Q: Which surface of the target does this binder cover?

A: The target is a MarR family winged helix-turn-helix transcriptional regulator from Intrasporangiaceae. The second and third helices of an 86-residue minibinder cover a helical face where alanines lie among charged side chains, along with a nearby helix end and loop. All structures and outcomes here are computed, and none is measured.

Q: The target sequence is: MNRVDAAYAVLRHVRPLHQFSARAVSDLLVGTDLTLPLRAVLELLLDGGPQTVPDLGRELLVSRQGVQKVVDDGVRLGHLALRDNPAHARSRLVTVTPRGERVFAQLRAAEAANLEAATTGIEPGDLAHCAEVLGRLTAAVREIAGPGATVPHPDVRAADRARSR

The starting binder, our first reference, is: GELFGEFARELPRFERFAKDHPDAKRAFLAEMERMPRRMRRIIERSGATDPEEKRAVYRENMPSKMRRMMYFMRAVMELGEEEDSD

This is the structural model for those sequences.
């Protein structure tokens, strides 16, 4: 199999994996006040600490305006809070509240149970190698797409989940 | 504080639970293993460069990381108990 054929073999799985993963997590969100985008923001903040809206936009590959809406919703729901940014007087840091921490931990435990079951027949080393290759492929394709490229909201979560594993 | 007391009560309870639930043990260990990397990333993003600043960032963020582990242990035990009763 040549390199181009092998790349196509990988790429044909990307859309189905994203769609089924998003559906699976959306099912876990039923009955909660979380959305897919708010889950993505919670995860970034819990993994990387307090961040500004522009920082979150860069991490999520979405517009500042799209992230701002998600942050506003998270504050309204009591999952996020804003605090002063000592480094920049014009921007505030987004933080996660204890309520947001608890809700995300519940979601993550359910996600982990689902992923454990779904990957029983797959060696962890194979998953780790796949994650490395996908990371390199994503970087290369992003380079082709050019500066300032963003992805449509709300597809960010599938990419974040692949990196988290 | 009260957070340390809650953690101290939850950890032995989880350890007993994990003896019969190896998937819960694996999930907990995976979460624990990611914590040092998360804390390092938090310190890096803060811009702290000298040890005193880094220590302050660490102290500020440690309670959140302890709560995350405590809530995760509780959530995993709750899921396992639901499965056991079904």
């Amino acid at each position: 199999m040549n390199r181009v054929d092998a790349a196509y073999a990988v790429l044909r799985h990307v859309r189905p994996l994203h769609q089924f993963s998003a559906r699976a997590v959306s099912d876990l969100l039923v009955g909660t006040d979380l959305t897919l985008p708010l889950r993505a923001v919670l995860e970034l903040l819990l993994d990387g600490g307090p961040q500004t809206v522009p920082d979150l936009g860069r991490e999520l590959l979405v517009s500042r305006q799209g992230v701002q809406k998600v942050v506003d919703d998270g504050v309204r729901l009591g999952h996020l809070a804003l605090r002063d940014n000592p480094a920049h007087a014009r921007s505030r840091l987004v933080t996660v509240t204890p309520r947001g921490e608890r809700v995300f931990a519940q979601l993550r435990a359910a996600e982990a149970a689902n992923l454990e079951a779904a990957t029983t027949g797959i060696e962890p080393g194979d998953l780790a190698h796949c994650a490395e290759v996908l990371g390199r492929l994503t970087a290369a394709v992003r380079e082709i797409a050019g500066p300032g490229a963003t992805v449509p909201h709300p597809d960010v979560r599938a990419a974040d989940r692949a990196r988290s594993r | 504080g009260e957070l340390f007391g809650e953690f101290a009560r939850e950890l032995p309870r989880f350890e007993r639970f994990a003896k019969d639930h190896p998937d819960a043990k694996r999930a907990f260990l995976a979460e624990m293993e990611r914590m040092p990397r998360r804390m390092r990333r938090i310190i890096e993003r803060s811009g702290a460069t000298d040890p005193e600043e880094k220590r302050a960032v660490y102290r500020e963020n440690m309670p959140s990381k302890m709560r995350r582990m405590m809530y995760f242990m509780r959530a995993v035990m709750e899921l396992g108990e639901e499965e056991d009763s079904d």

Binder E31 forms a salt bridge with target R108. What is the expected outcome of E to R at position 31?

A: Probably much weaker binding, with no reliable placement on the target. Arginine reverses the charge and likely repels target R108, which already has binder R34 and R38 nearby.

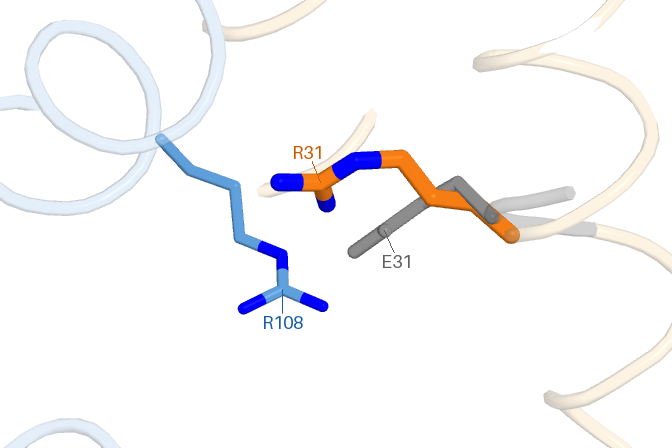
E to R at position 31 beside target R108, with the old side chain gray, the new one orange and the target blue. Each close-up shows one of several predicted models, with close polar atoms joined by dashes; the discussion ignores those that don't recur across predictions.

Q: Binder Y71 rests against target E101 and R102. True or false: Y to F at position 71 strengthens binding.

A: False; predicted binding gets far weaker, and the binder's position becomes uncertain. Phenylalanine lacks only the hydroxyl, and the contacts do not explain so large a loss.

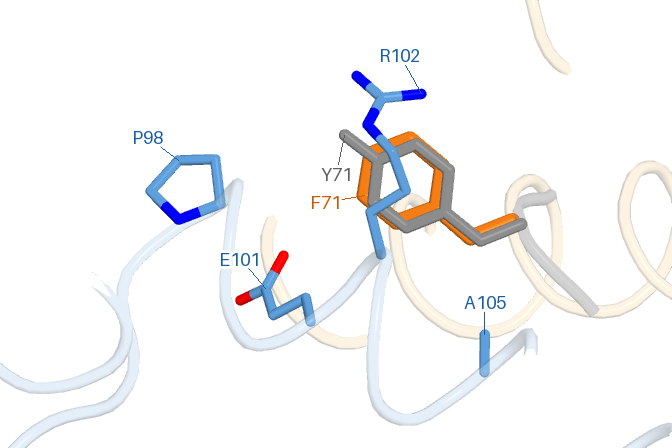
Y to F at position 71, with target P98, E101, R102 and A105.

Q: Binder K65 hydrogen bonds to the backbone of target L46. Does K to S at position 65 weaken binding?

A: No, it is predicted to strengthen it, and this design becomes the reference. S65 makes no lasting contact, while binder R68 settles against target E101 and binder E31 loses its bridge to target R108. Removing a positive charge near binder R68 may help that arginine seat itself.

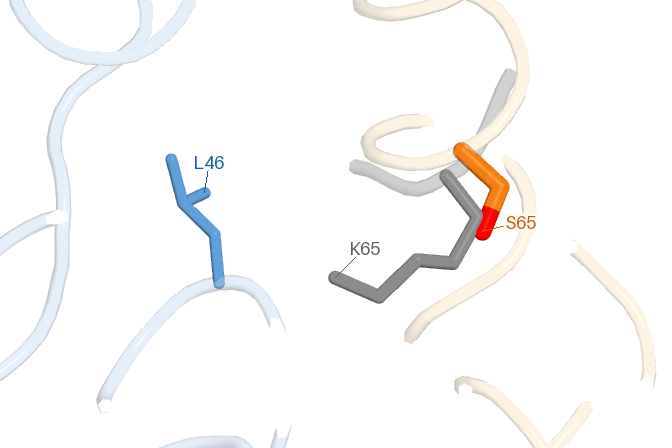
K to S at position 65, with target L46.

Q: Binder R26 pairs with target E116. How does binding shift, if at all, with R to T at position 26?

A: It shifts downward in the prediction. Threonine only grazes target E116 and, being short and neutral, probably cannot make up for the lost salt bridge. R26 stays.

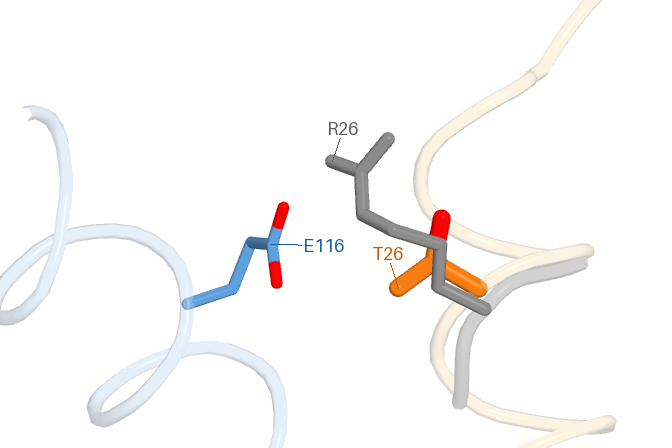
R to T at position 26, with target E116.

Q: Can I order Y to M at position 71, replacing the ring against target E101 and R102, without worrying about losing binding?

A: No, predicted binding drops sharply, and no dependable complex emerges. A flexible methionine may be a poor substitute for the ring's broad, rigid surface.

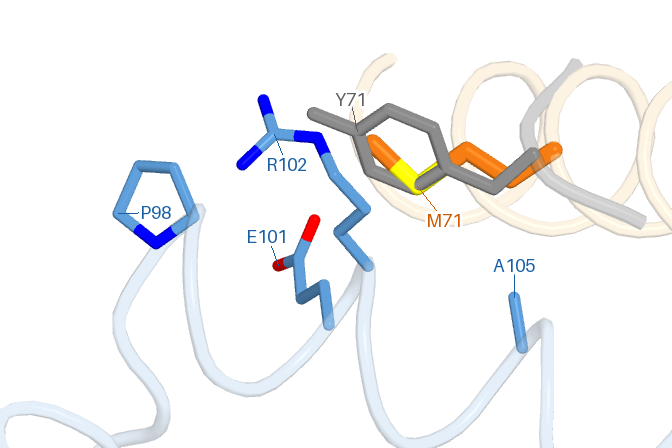
Y to M at position 71, with target P98, E101, R102 and A105.

Q: Binder R38 leans on target D47. By your best estimate, does R to S at position 38 strengthen, weaken or preserve binding?

A: It strengthens it, by this estimate, so the reference now carries S38 and S65. S38 still touches target D47 and hydrogen bonds to the backbone of target L46 and D47, while binder E31 regains its bridge to target R108. A small hydroxyl side chain seems to suit this helix end, and less positive charge near target R108 may also help.

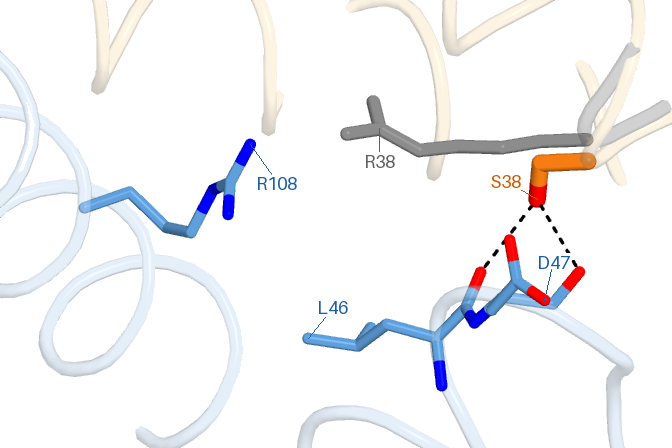
R to S at position 38, with target L46, D47 and R108.

Q: Binder R34 sits near the like-charged target R108. Binder R68 hydrogen bonds to the target's L46 backbone and lies against its L46 and E101. What is expected from R to F at position 34 with R to G at position 68?

A: Probably greatly diminished binding, without a clear docking arrangement. Glycine removes a well-connected side chain and may loosen the helix, though the two replacements cannot be judged separately.

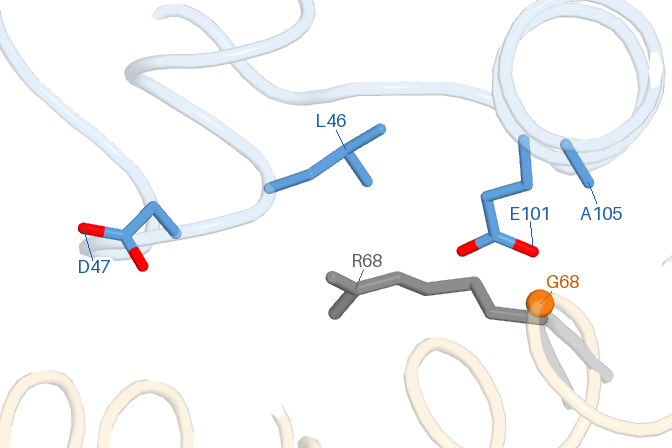
R to G at position 68, overlaid on the reference pose with target L46, D47, E101 and A105.

Q: Binder S38 holds the backbone of target L46 and D47, and binder Y71 meets target E101 and R102. True or false: S to N at position 38 with Y to F at position 71 strengthens binding.

A: False; computed binding gets far weaker, and the binder has no convincing placement. Asparagine may be too large for the serine's niche, but this design alone cannot assign the blame.

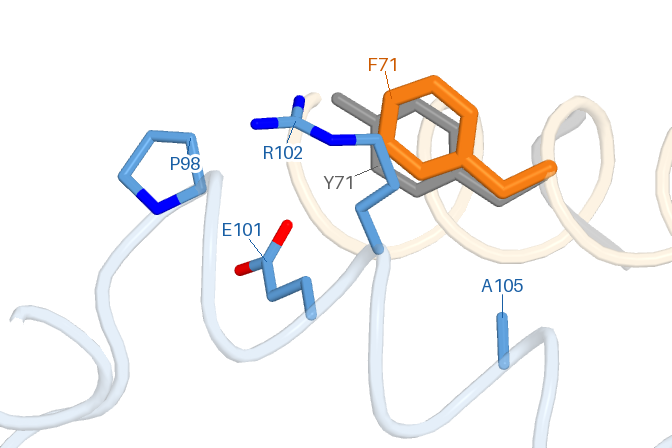
Y to F at position 71, with target P98, E101, R102 and A105.

Q: With binder E31 again bridging to target R108, does E to D at position 31 weaken binding?

A: Yes, severely in the prediction, leaving no trustworthy contacts to inspect. Aspartate keeps the charge but is one carbon shorter, which suggests that reach matters as well as charge.

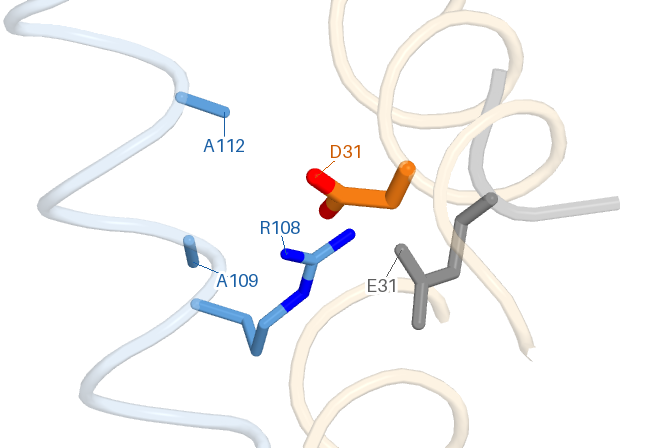
E to D at position 31, overlaid on the reference pose with target R108, A109 and A112.

Q: Binder Y71 contacts target E101 and R102, whereas binder R74 has no regular partner. How does binding shift with Y to F at position 71 plus R to E at position 74?

A: Predicted binding hardly shifts, so the reference stands. F71 keeps the tyrosine's packing, and E74 forms a salt bridge with target R102. Such a bridge may add little because both charges are already well served by water.

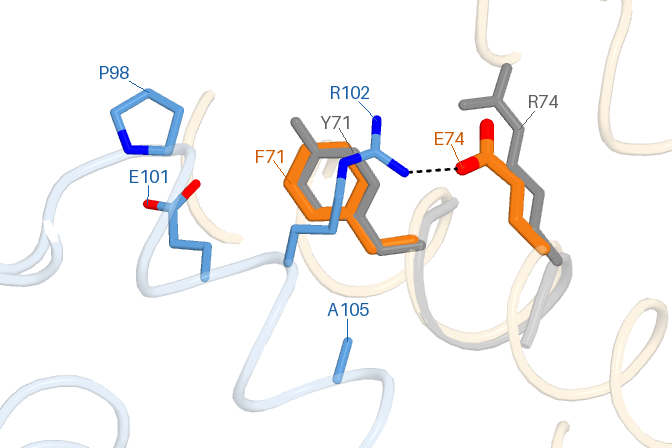
Y to F at position 71 and R to E at position 74, with target P98, E101, R102 and A105.

Q: Binder R41 bridges to target D47, and binder F72 lies on target R108 and A109. Can I order R to K at position 41 with F to E at position 72 without losing binding?

A: No, binding is expected to fall steeply, and the modelled complex is unreliable. Glutamate may be costly to bury where the ring sits, and lysine may bridge less well. Either or both could be responsible.

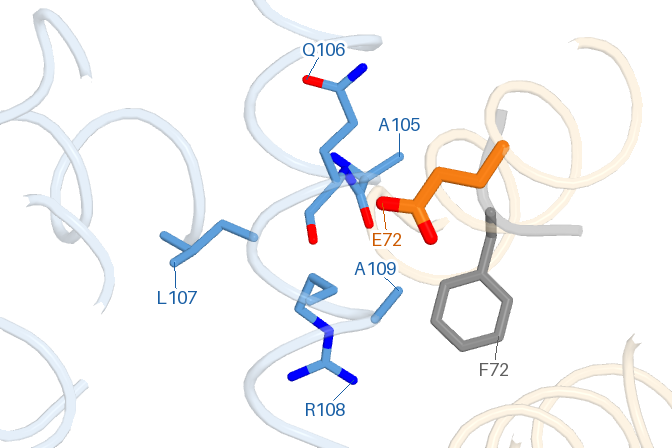
F to E at position 72, overlaid on the reference pose with target A105, Q106, L107, R108 and A109.

Q: On the present reference, does Y to F at position 71 alone, against target E101 and R102, strengthen, weaken or preserve binding?

A: It preserves it, by this estimate, and the reference keeps Y71. F71 touches the same residues. The hydroxyl appears dispensable here, unlike in the starting binder, perhaps because S38 and S65 make the interface more tolerant. This also implicates N38 in the loss when it accompanies F71.

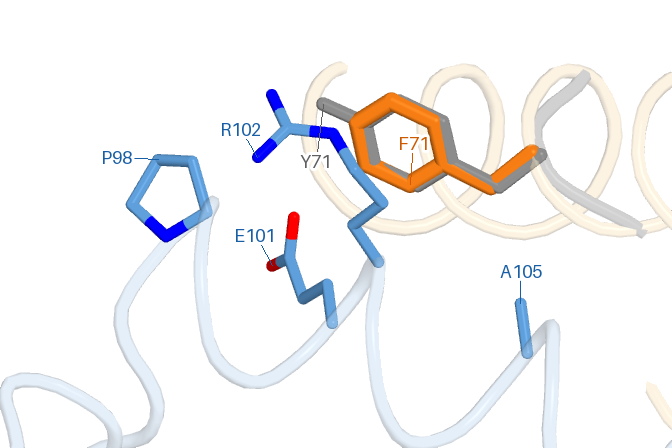
Y to F at position 71, with target P98, E101, R102 and A105.

Q: Binder A27 only brushes target A112, and binder R74 lacks a steady contact. What is the expected outcome of A to Y at position 27 with R to E at position 74?

A: Probably improved binding, and both replacements enter the reference. Y27 spreads over target A112, A113 and E116 and hydrogen bonds to that glutamate, while E74 bridges to target R102. Small alanines plausibly leave room for a ring. Since E74 adds little alongside F71, Y27 may matter more, but it is not tested alone.

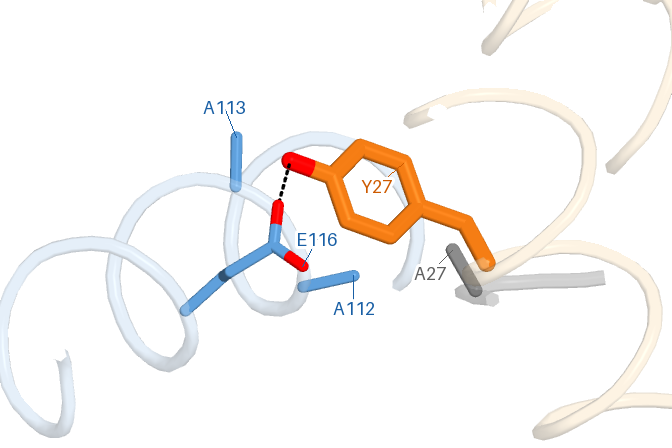
A to Y at position 27, with target A112, A113 and E116.

Q: Binder R68 still touches target L46 and E101, hydrogen bonding to the leucine's backbone. True or false: R to N at position 68 strengthens binding.

A: False; predicted binding gets much weaker, with no settled fit. Asparagine can donate hydrogen bonds but probably cannot span this gap, consistent with the loss in the design carrying G68.

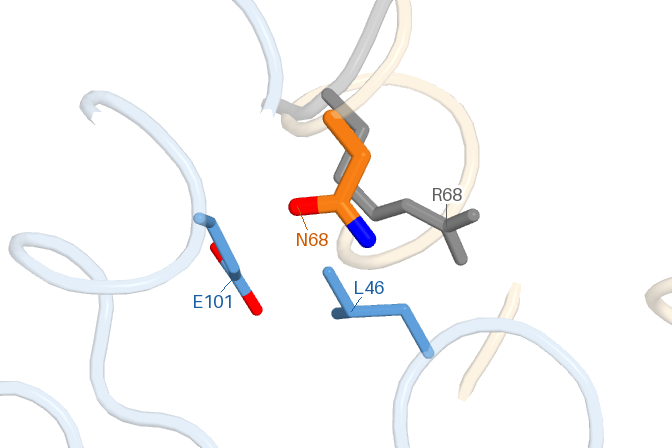
R to N at position 68, overlaid on the reference pose with target L46 and E101.

Q: Binder D23 just skims target E116. Does D to S at position 23 weaken binding?

A: No, computed binding looks unaffected, and D23 stays. Serine makes the same glancing contact, so this position seems peripheral.

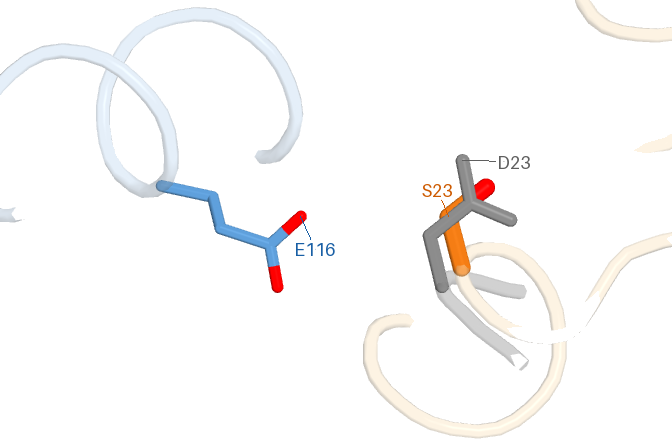
D to S at position 23, with target E116.

Q: How does binding shift with Y to L at position 71, where the ring lies along target E101 and R102?

A: It shifts downward in the model. Leucine touches the same residues, and binder R45 gains a bridge to target D55. However, binder E60 loses its bridge to target R83, binder S64 its hydrogen bond to target E101, and binder R67 its contact with target P98. Without a flat ring here, the third helix may sit differently.

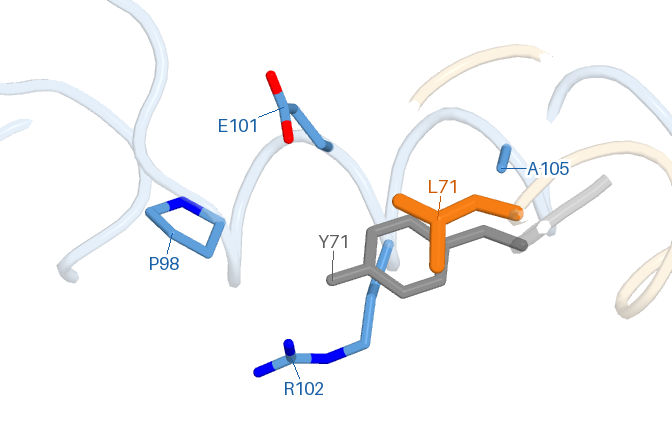
Y to L at position 71, with target P98, E101, R102 and A105.

Q: Binder L79 covers target A109 and A110. Can I order L to K at position 79 without worrying about losing binding?

A: Yes, predicted binding holds steady, though the reference keeps L79. Lysine retains contact with target A110, and binder V76 picks up target A109, perhaps compensating. Binder R41 loses its bridge to target D47 with little apparent cost.

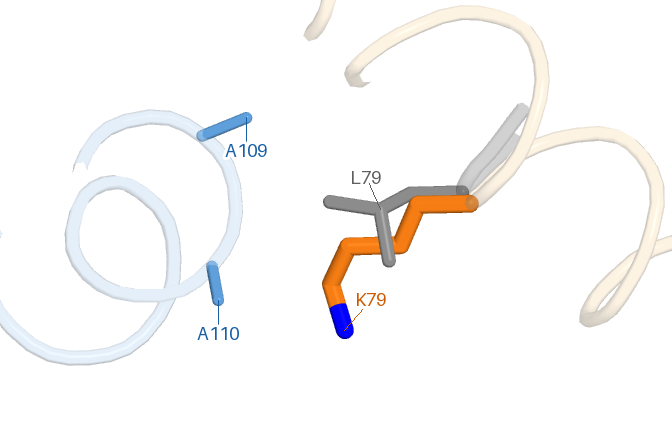
L to K at position 79, with target A109 and A110.

Q: Which design comes out best overall?

A: The one carrying Y27, S38, S65 and E74. It is predicted to bind far better than the starting binder, with a confidently modelled interface.

Its sequence is: GELFGEFARELPRFERFAKDHPDAKRYFLAEMERMPRSMRRIIERSGATDPEEKRAVYRENMPSSMRRMMYFMEAVMELGEEEDSD

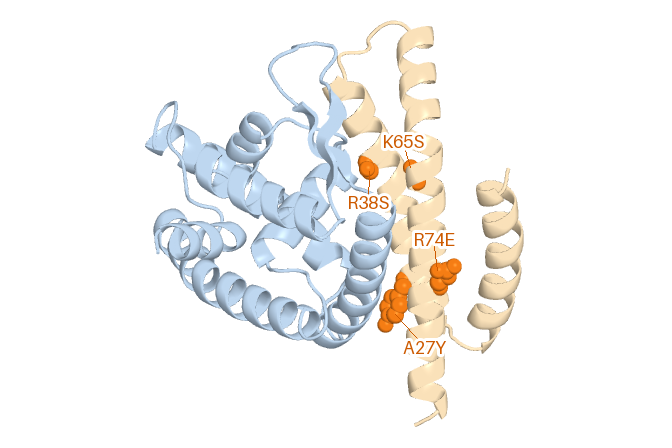
The whole final complex, with the target pale blue, the binder pale orange and side chains that differ from the start as orange spheres.

Q: What does this target want from a binder?

A: On the binder's second helix, the predictions favor a glutamate at 31 that reaches target R108, a small serine at 38 against the backbone of target L46 and D47, and an arginine at 26 for target E116. They also favor tyrosine at 27 over the target's alanines, at least when paired with glutamate at 74.

On the third helix, they favor a long arginine at 68, serine over lysine at 65, and an aromatic ring at 71, with tyrosine the safest. Binder F72 looks worth keeping, though the evidence is a paired replacement. Positions 23 and 79 tolerate the replacements tried.

The predictions argue against reversing or shortening the acid at 31, shortening the arginines at 26 and 68, putting methionine or leucine at 71, and probably asparagine at 38.